The target was a ribosomal protein S18 acetylase RimI-like enzyme from Pseudomonadota.

Target sequence: MLGTILVGHDGRRGLIHHLAVASESQRKGIGTSLVHEGLRRLRAVGIQKCHLLVYADNVCGRAFLERVGAEHRDALAIYSLLVK

Starting minibinder: SEVISPGESAAETIRRQLRILEREFRSPRASLIIISEDDPSRPIQLAFRRVNGRWVPDKEGFGPHKSVSKFKIEGRTFEVVVEDGVVVLREIPQ

All structures and binding outcomes here were computed, and none was checked by experiment.

## Trial 1: Ala10 to Met, Thr13 to Phe

Both original helix residues rested against the target's Met1. The predicted effect was neutral, so the starting design remained the parent, the running best. Met10 reached target Leu2 and Phe13 reached Thr4 and Ala20, but binder Ile4 lost its backbone hydrogen bond to target Val21. The gains and losses may have cancelled.

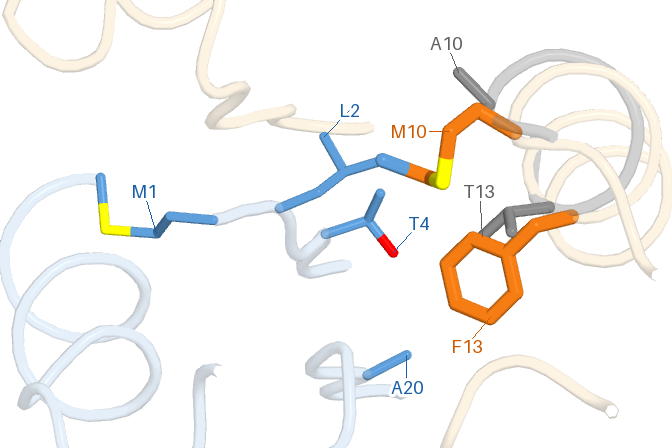
Thr13 to Phe and Ala10 to Met near target Met1, Leu2, Thr4 and Ala20, with old side chains gray, new ones orange and target residues blue. Throughout, dashed lines are the polar contacts of just the one model drawn; the text follows the consensus of the predictions, so the two can differ.

## Trial 2: Ser1 to Ile, Phe25 to Tyr, Ser36 to Leu

On the target, Ser1 grazed Leu19, Phe25 lay against Leu6, His17 and His18, and Ser36 brushed Met1 and Leu2. The variant was a poorer predicted binder and was dropped. Ile1 found a hydrophobic patch around target Leu19 and Phe64, Tyr25 traded His18 for Gly8, and Leu36 met Met1. Hydrogen bonds from binder Glu24 and Glu74 disappeared, perhaps outweighing the added packing.

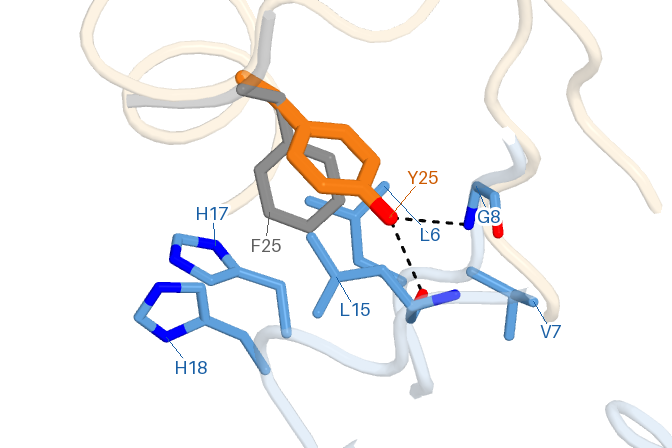
Phe25 to Tyr beside target Leu6, Gly8, His17 and His18.

## Trial 3: Thr13 to Val, Pro28 to Arg, Ser31 to Ala

Thr13 touched target Met1, Pro28 touched Asp10, and Ser31 paired its backbone with Val7. These replacements were expected to help and gave the new parent. Val13 and Ala31 kept those contacts, while Arg28 added a backbone hydrogen bond to target His9. Proline lacks a backbone NH, so removing it may have improved strand pairing, though no replacement was tested alone.

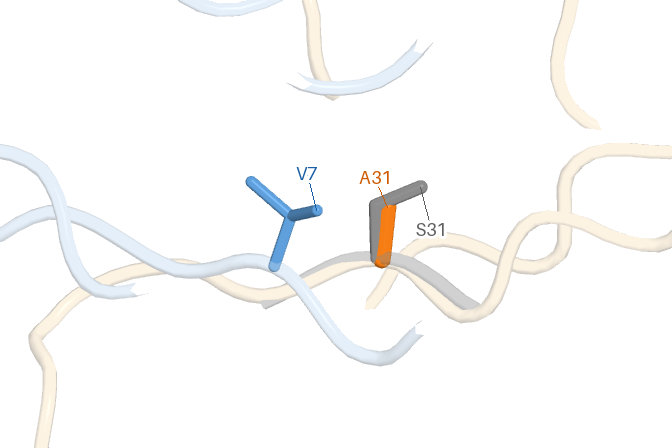
Ser31 to Ala next to target Val7.

## Trial 4: Glu22 to Arg, Leu32 to Val

Glu22 had no consistent target contact, and Leu32 leaned on target Leu6. By the model, this variant was more likely to bind, and it became the parent. Arg22 also stayed clear of the target, and Val32 only skimmed Thr4, Ile5 and Leu6, but binder Ile33 gained a backbone hydrogen bond to Thr4. Valine favors strands and may have let this one settle better.

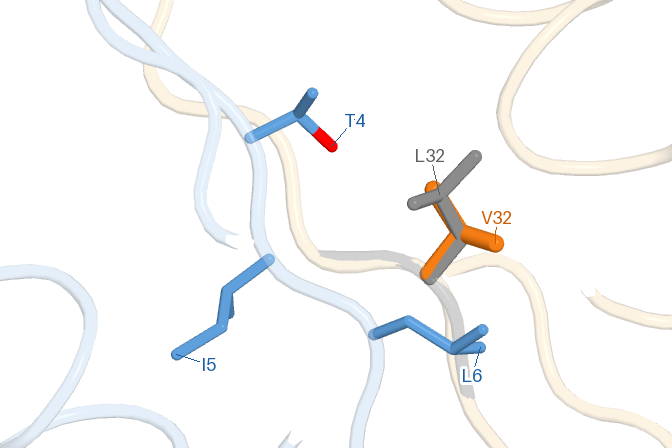
Leu32 to Val opposite target Thr4, Ile5 and Leu6.

## Trial 5: Val32 to Leu, His65 to Glu

Val32 lightly touched target Thr4 to Leu6, and His65 lay against Arg40 and Arg41. The predicted effect was strongly negative, and the parent stayed. Glu65 formed salt bridges with both arginines and Leu32 regained Leu6, but binder Ile33 lost its bond to Thr4. The salt bridges, probably exposed to water, may have been worth little beside a disturbed strand.

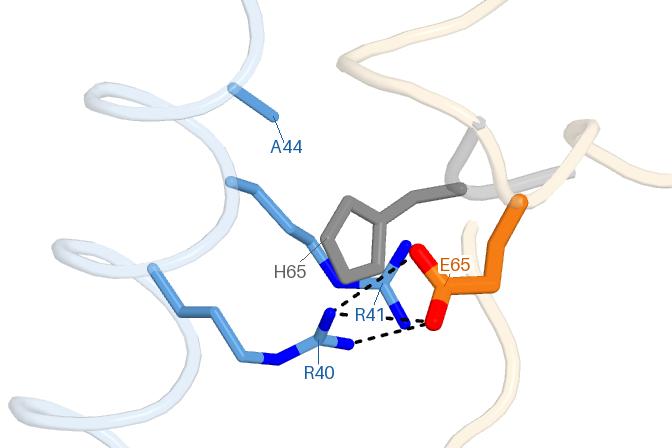
His65 to Glu near target Arg40, Arg41 and Ala44.

## Trial 6: Val3 to Leu, Ile14 to Tyr

Val3 sat against target Ser23 and Gln26, and Ile14 against Met1. The result was a much poorer predicted binder and was discarded. Tyr14 still touched Met1, but Leu3 kept only Gln26, and the binder's helix lost packing on Thr4 and Leu6. The larger side chains may have shifted the helix and first strand.

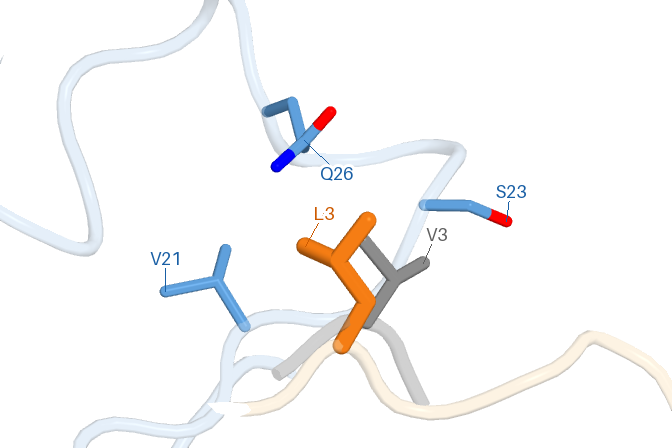
Val3 to Leu beside target Val21, Ser23 and Gln26.

## Trial 7: Arg28 to Pro, His65 to Tyr

Arg28 bonded to the backbone of target His9 and touched Asp10, while His65 contacted Arg40 and Arg41. The pair was expected to hurt and was not kept. Tyr65 added target Ala44, but Pro28 lost the His9 bond. That fitted the strand-pairing explanation from trial 3, although the tyrosine could have contributed.

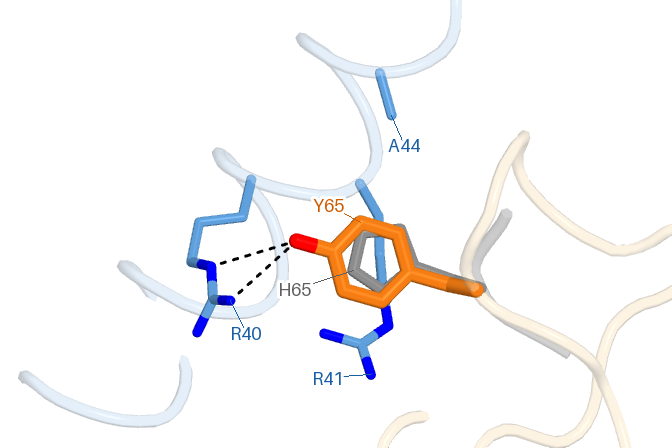
His65 to Tyr near target Arg40, Arg41 and Ala44.

## Trial 8: Val32 to Leu, His65 to Glu, Ile73 to Val

This repeated trial 5 and also shortened Ile73, which touched target Met1. The model rated it less likely to bind than the parent, which was retained. Val73 lost Met1, binder Ile33 again lost its Thr4 bond, and Glu65 made its salt bridges but sat near the like-charged target Glu37. The contacts did not explain why the setback was smaller than in trial 5.

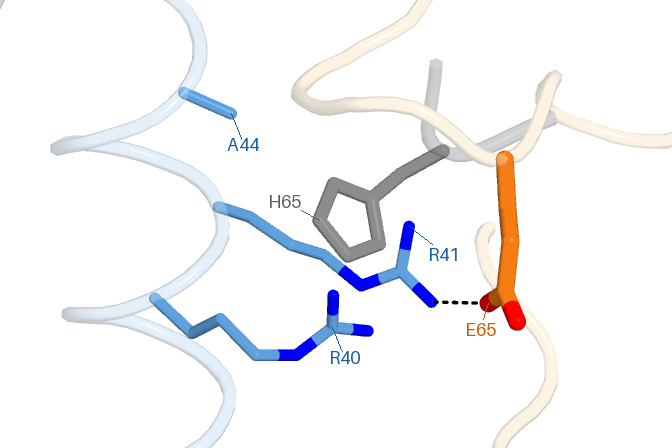
His65 to Glu with target Arg40, Arg41 and Ala44.

## Trial 9: Glu37 to Lys, Pro64 to Val

Binder Glu37 packed against target Leu2, close to the negative charge of target Glu24, and Pro64 touched Ala44. Predicted binding was essentially unchanged, so the parent stood. Lys37 kept Leu2 and turned the repulsion into a salt bridge, while Val64 lost Ala44. Any electrostatic gain was apparently small or offset by lost packing.

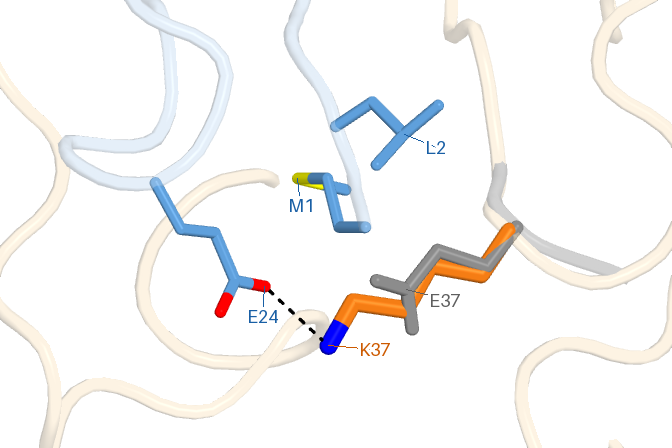
Binder Glu37 to Lys near target Met1, Leu2 and Glu24.

## Trial 10: Ala31 to Asp, Ile34 to Ser, Glu37 to Phe

Ala31 paired with the backbone of target Val7, Ile34 touched Met1, and binder Glu37 touched Leu2. The replacements were expected to hurt badly and were rejected. The model could not place this binder reliably, so its contacts were unknown. Aspartate is a poor strand former and serine removes hydrophobic bulk, so the pairing strand may have been destabilized.

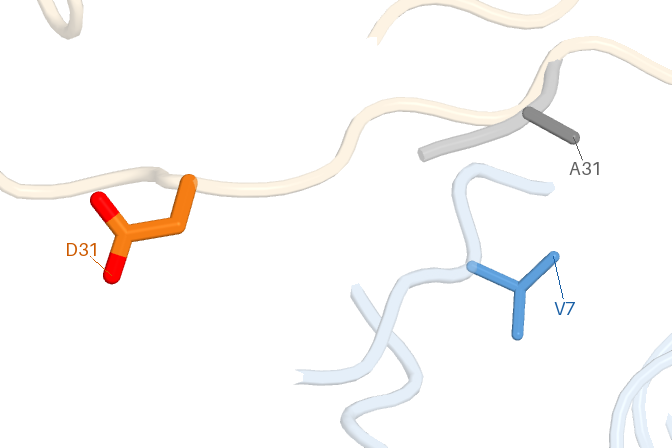
Ala31 to Asp beside target Val7, with the variant laid onto the parent's pose.

## Trial 11: Leu21 to Met, Ile34 to Gln

Leu21 rested on target Leu6, and Ile34 on Met1. By the model, the variant was far less likely to bind, and it was set aside. Both contacts survived, and Gln34 even added a hydrogen bond to target Thr4, though binder Ile33 lost touch with target Glu37. The contacts explained little, but a polar group at 34 may have been costly to bury.

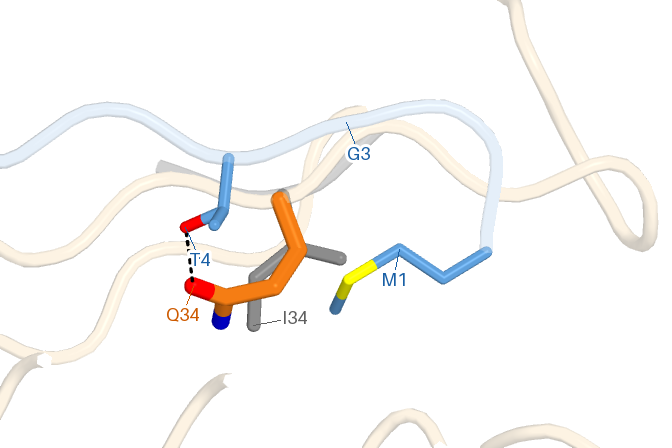
Ile34 to Gln near target Met1, Gly3 and Thr4.

## Trial 12: Ala10 to Tyr, Ile33 to Glu, Ile34 to Asn

Ala10 and Ile34 touched target Met1. Ile33 bonded through its backbone to target Thr4 and Ile5 and packed against Ile5, Val7, Glu37 and Arg41. The predicted effect was severely negative, leaving the parent in place. No dependable binding pose emerged. Losing adjacent hydrophobic, strand-favoring residues probably undermined the pairing, and Glu33 would have brought negative charge near target Glu37.

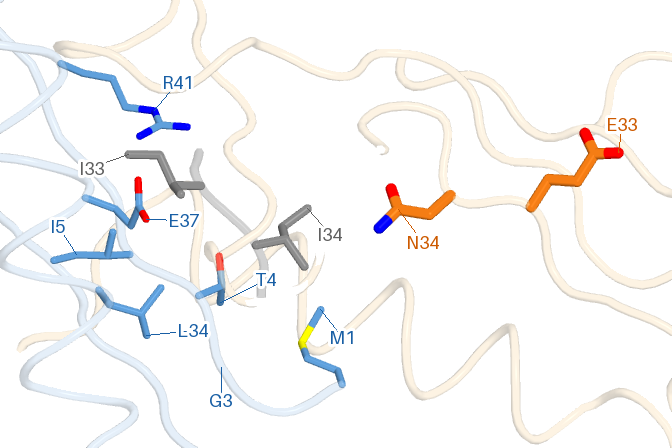
Ile33 to Glu and Ile34 to Asn near target Met1, Thr4, Ile5, Glu37 and Arg41, with the variant laid onto the parent's pose.

## Trial 13: Gln17 to Leu, Phe62 to Pro

Gln17 touched target Thr4 and His18 and hydrogen-bonded to the His18 backbone, while Phe62 lay against His9 and Arg41. This gave a poorer predicted binder, which was not carried forward. Leu17 kept the packing but could not make the hydrogen bond, and Pro62 reached only target Val45. Either loss could have been responsible.

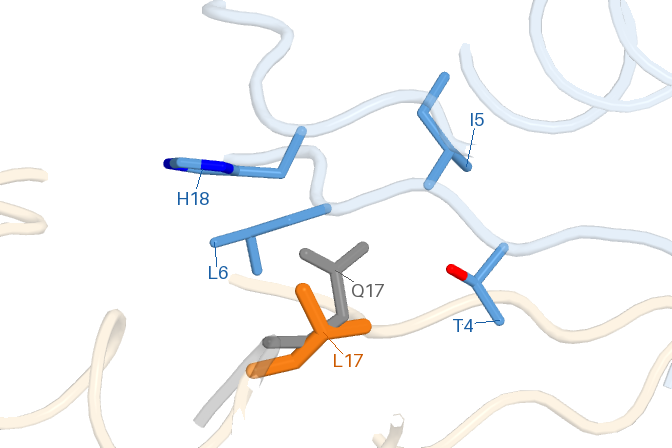
Gln17 to Leu beside target Thr4, Ile5, Leu6 and His18.

## Trial 14: Val3 to Asn, Phe62 to Met

Val3 contacted target Ser23 and Gln26, and Phe62 contacted His9 and Arg41. The pair was expected to hurt substantially, and the parent was kept. Asn3 hydrogen-bonded to Gln26, and Met62 added Val7, Val45 and a backbone bond to Arg41. However, binder Gln45, Pro64 and His65 lost contacts along the target's Arg40 to Ala44 stretch. Asparagine's weak strand preference or methionine's flexibility may have mattered more than the new contacts.

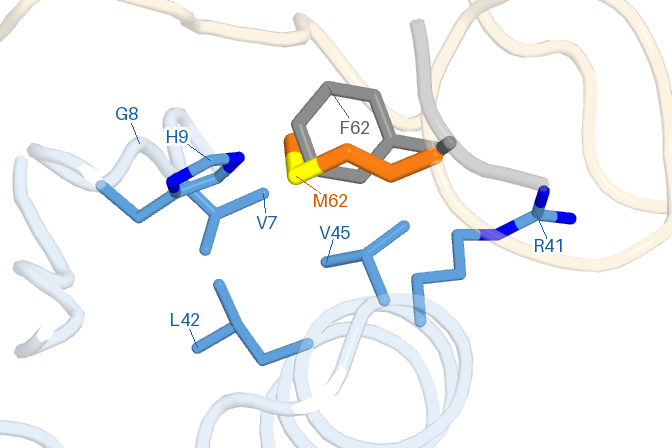
Phe62 to Met among target Val7, His9, Arg41, Leu42 and Val45.

## Trial 15: Val3 to Gln, Ser36 to Leu

Val3 packed against target Ser23 and Gln26, and Ser36 only brushed Met1 and Leu2. The model judged this variant less likely to bind, so it was dropped. Gln3 kept only Ser23, and Leu36 settled on Met1. As in trial 2, binder Glu74 lost its hydrogen bond to the Met1 backbone, suggesting that leucine crowded the target's N-terminus.

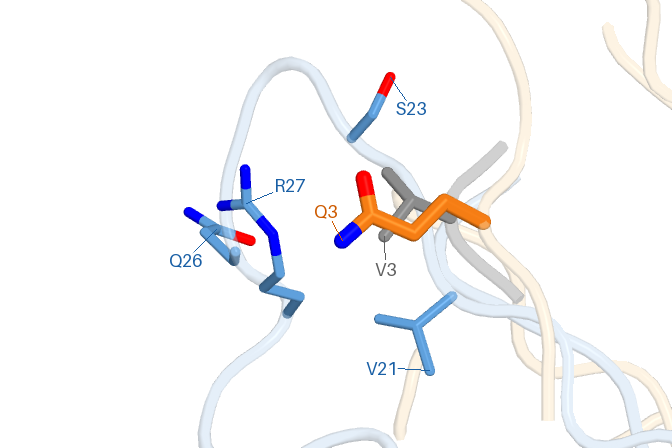
Val3 to Gln near target Val21, Ser23, Gln26 and Arg27.

## Trial 16: Phe25 to Ser, Pro64 to Gly

Phe25 covered target Leu6, Val7, Gly8, Leu15 and His17, and Pro64 touched Ala44. The predicted effect was positive, and the variant became the parent. Neither new residue held a lasting target contact, but binder Gln17 gained a hydrogen bond to Thr4 and packing on Leu6, and binder Arg26 reached Leu15. Removing the ring or loosening the loop at 64 may have let neighboring residues fit better.

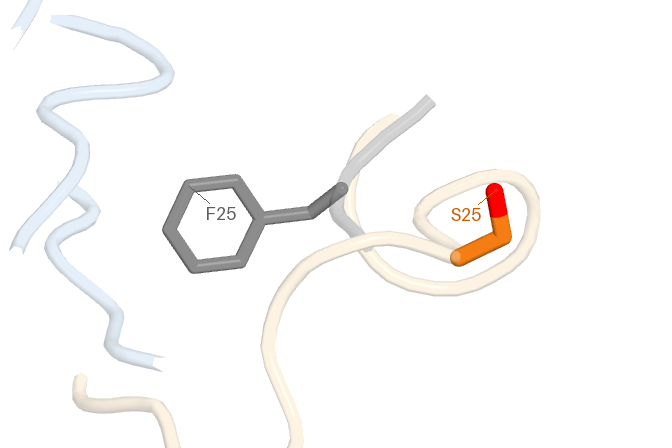
Phe25 to Ser, with the old binder laid onto the new pose and no target residue close enough to be drawn.

## The final design

The trial 16 variant was the best overall, a far better predicted binder than the start, with a confidently modelled interface. It carried Thr13 to Val, Glu22 to Arg, Phe25 to Ser, Pro28 to Arg, Ser31 to Ala, Leu32 to Val and Pro64 to Gly.

Final sequence: SEVISPGESAAEVIRRQLRILRRESRSRRAAVIIISEDDPSRPIQLAFRRVNGRWVPDKEGFGGHKSVSKFKIEGRTFEVVVEDGVVVLREIPQ

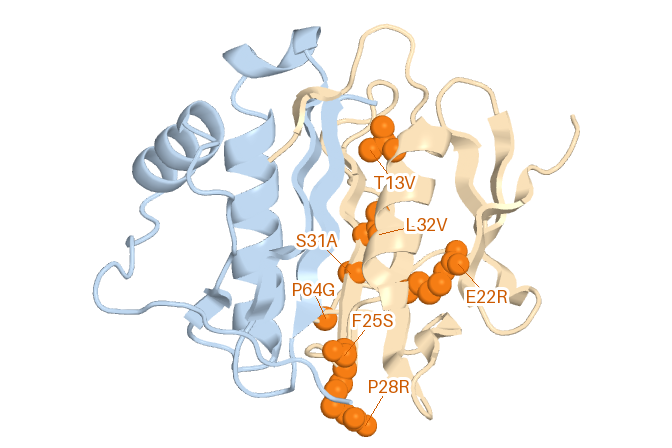
The whole final complex, with the target pale blue, the binder pale orange and side chains that differed from the start as orange spheres.

## What the predictions favored

Backbone pairing carried the modelled interface: binder residues 28 to 35 ran along target Leu2 to His9, and binder Glu2 and Ile4 paired with target Leu19 and Val21. The predictions favored branched hydrophobic residues on these binder strands (Val3, Val32, Ile33 and Ile34), with a small residue at 31 and arginine over proline at 28.

Around the strands, the best design used hydrophobic residues at 10, 13 and 73 against target Met1, and at 20 and 21 against Leu6. Binder Gln17 supplied hydrogen bonds to target Thr4 and His18, and the ring of binder Phe62 lay against His9 and Arg41. Small residues suited binder positions 25, 36 and 64.

Because replacements always came in groups, the warnings were tentative. The predictions disfavored variants with polar residues at binder positions 33 or 34, leucine at 32 or 36, or substitutes for Val3, Phe62 or His65. Added salt bridges never accompanied a predicted gain, so preserving the strand pairing looked like the higher priority.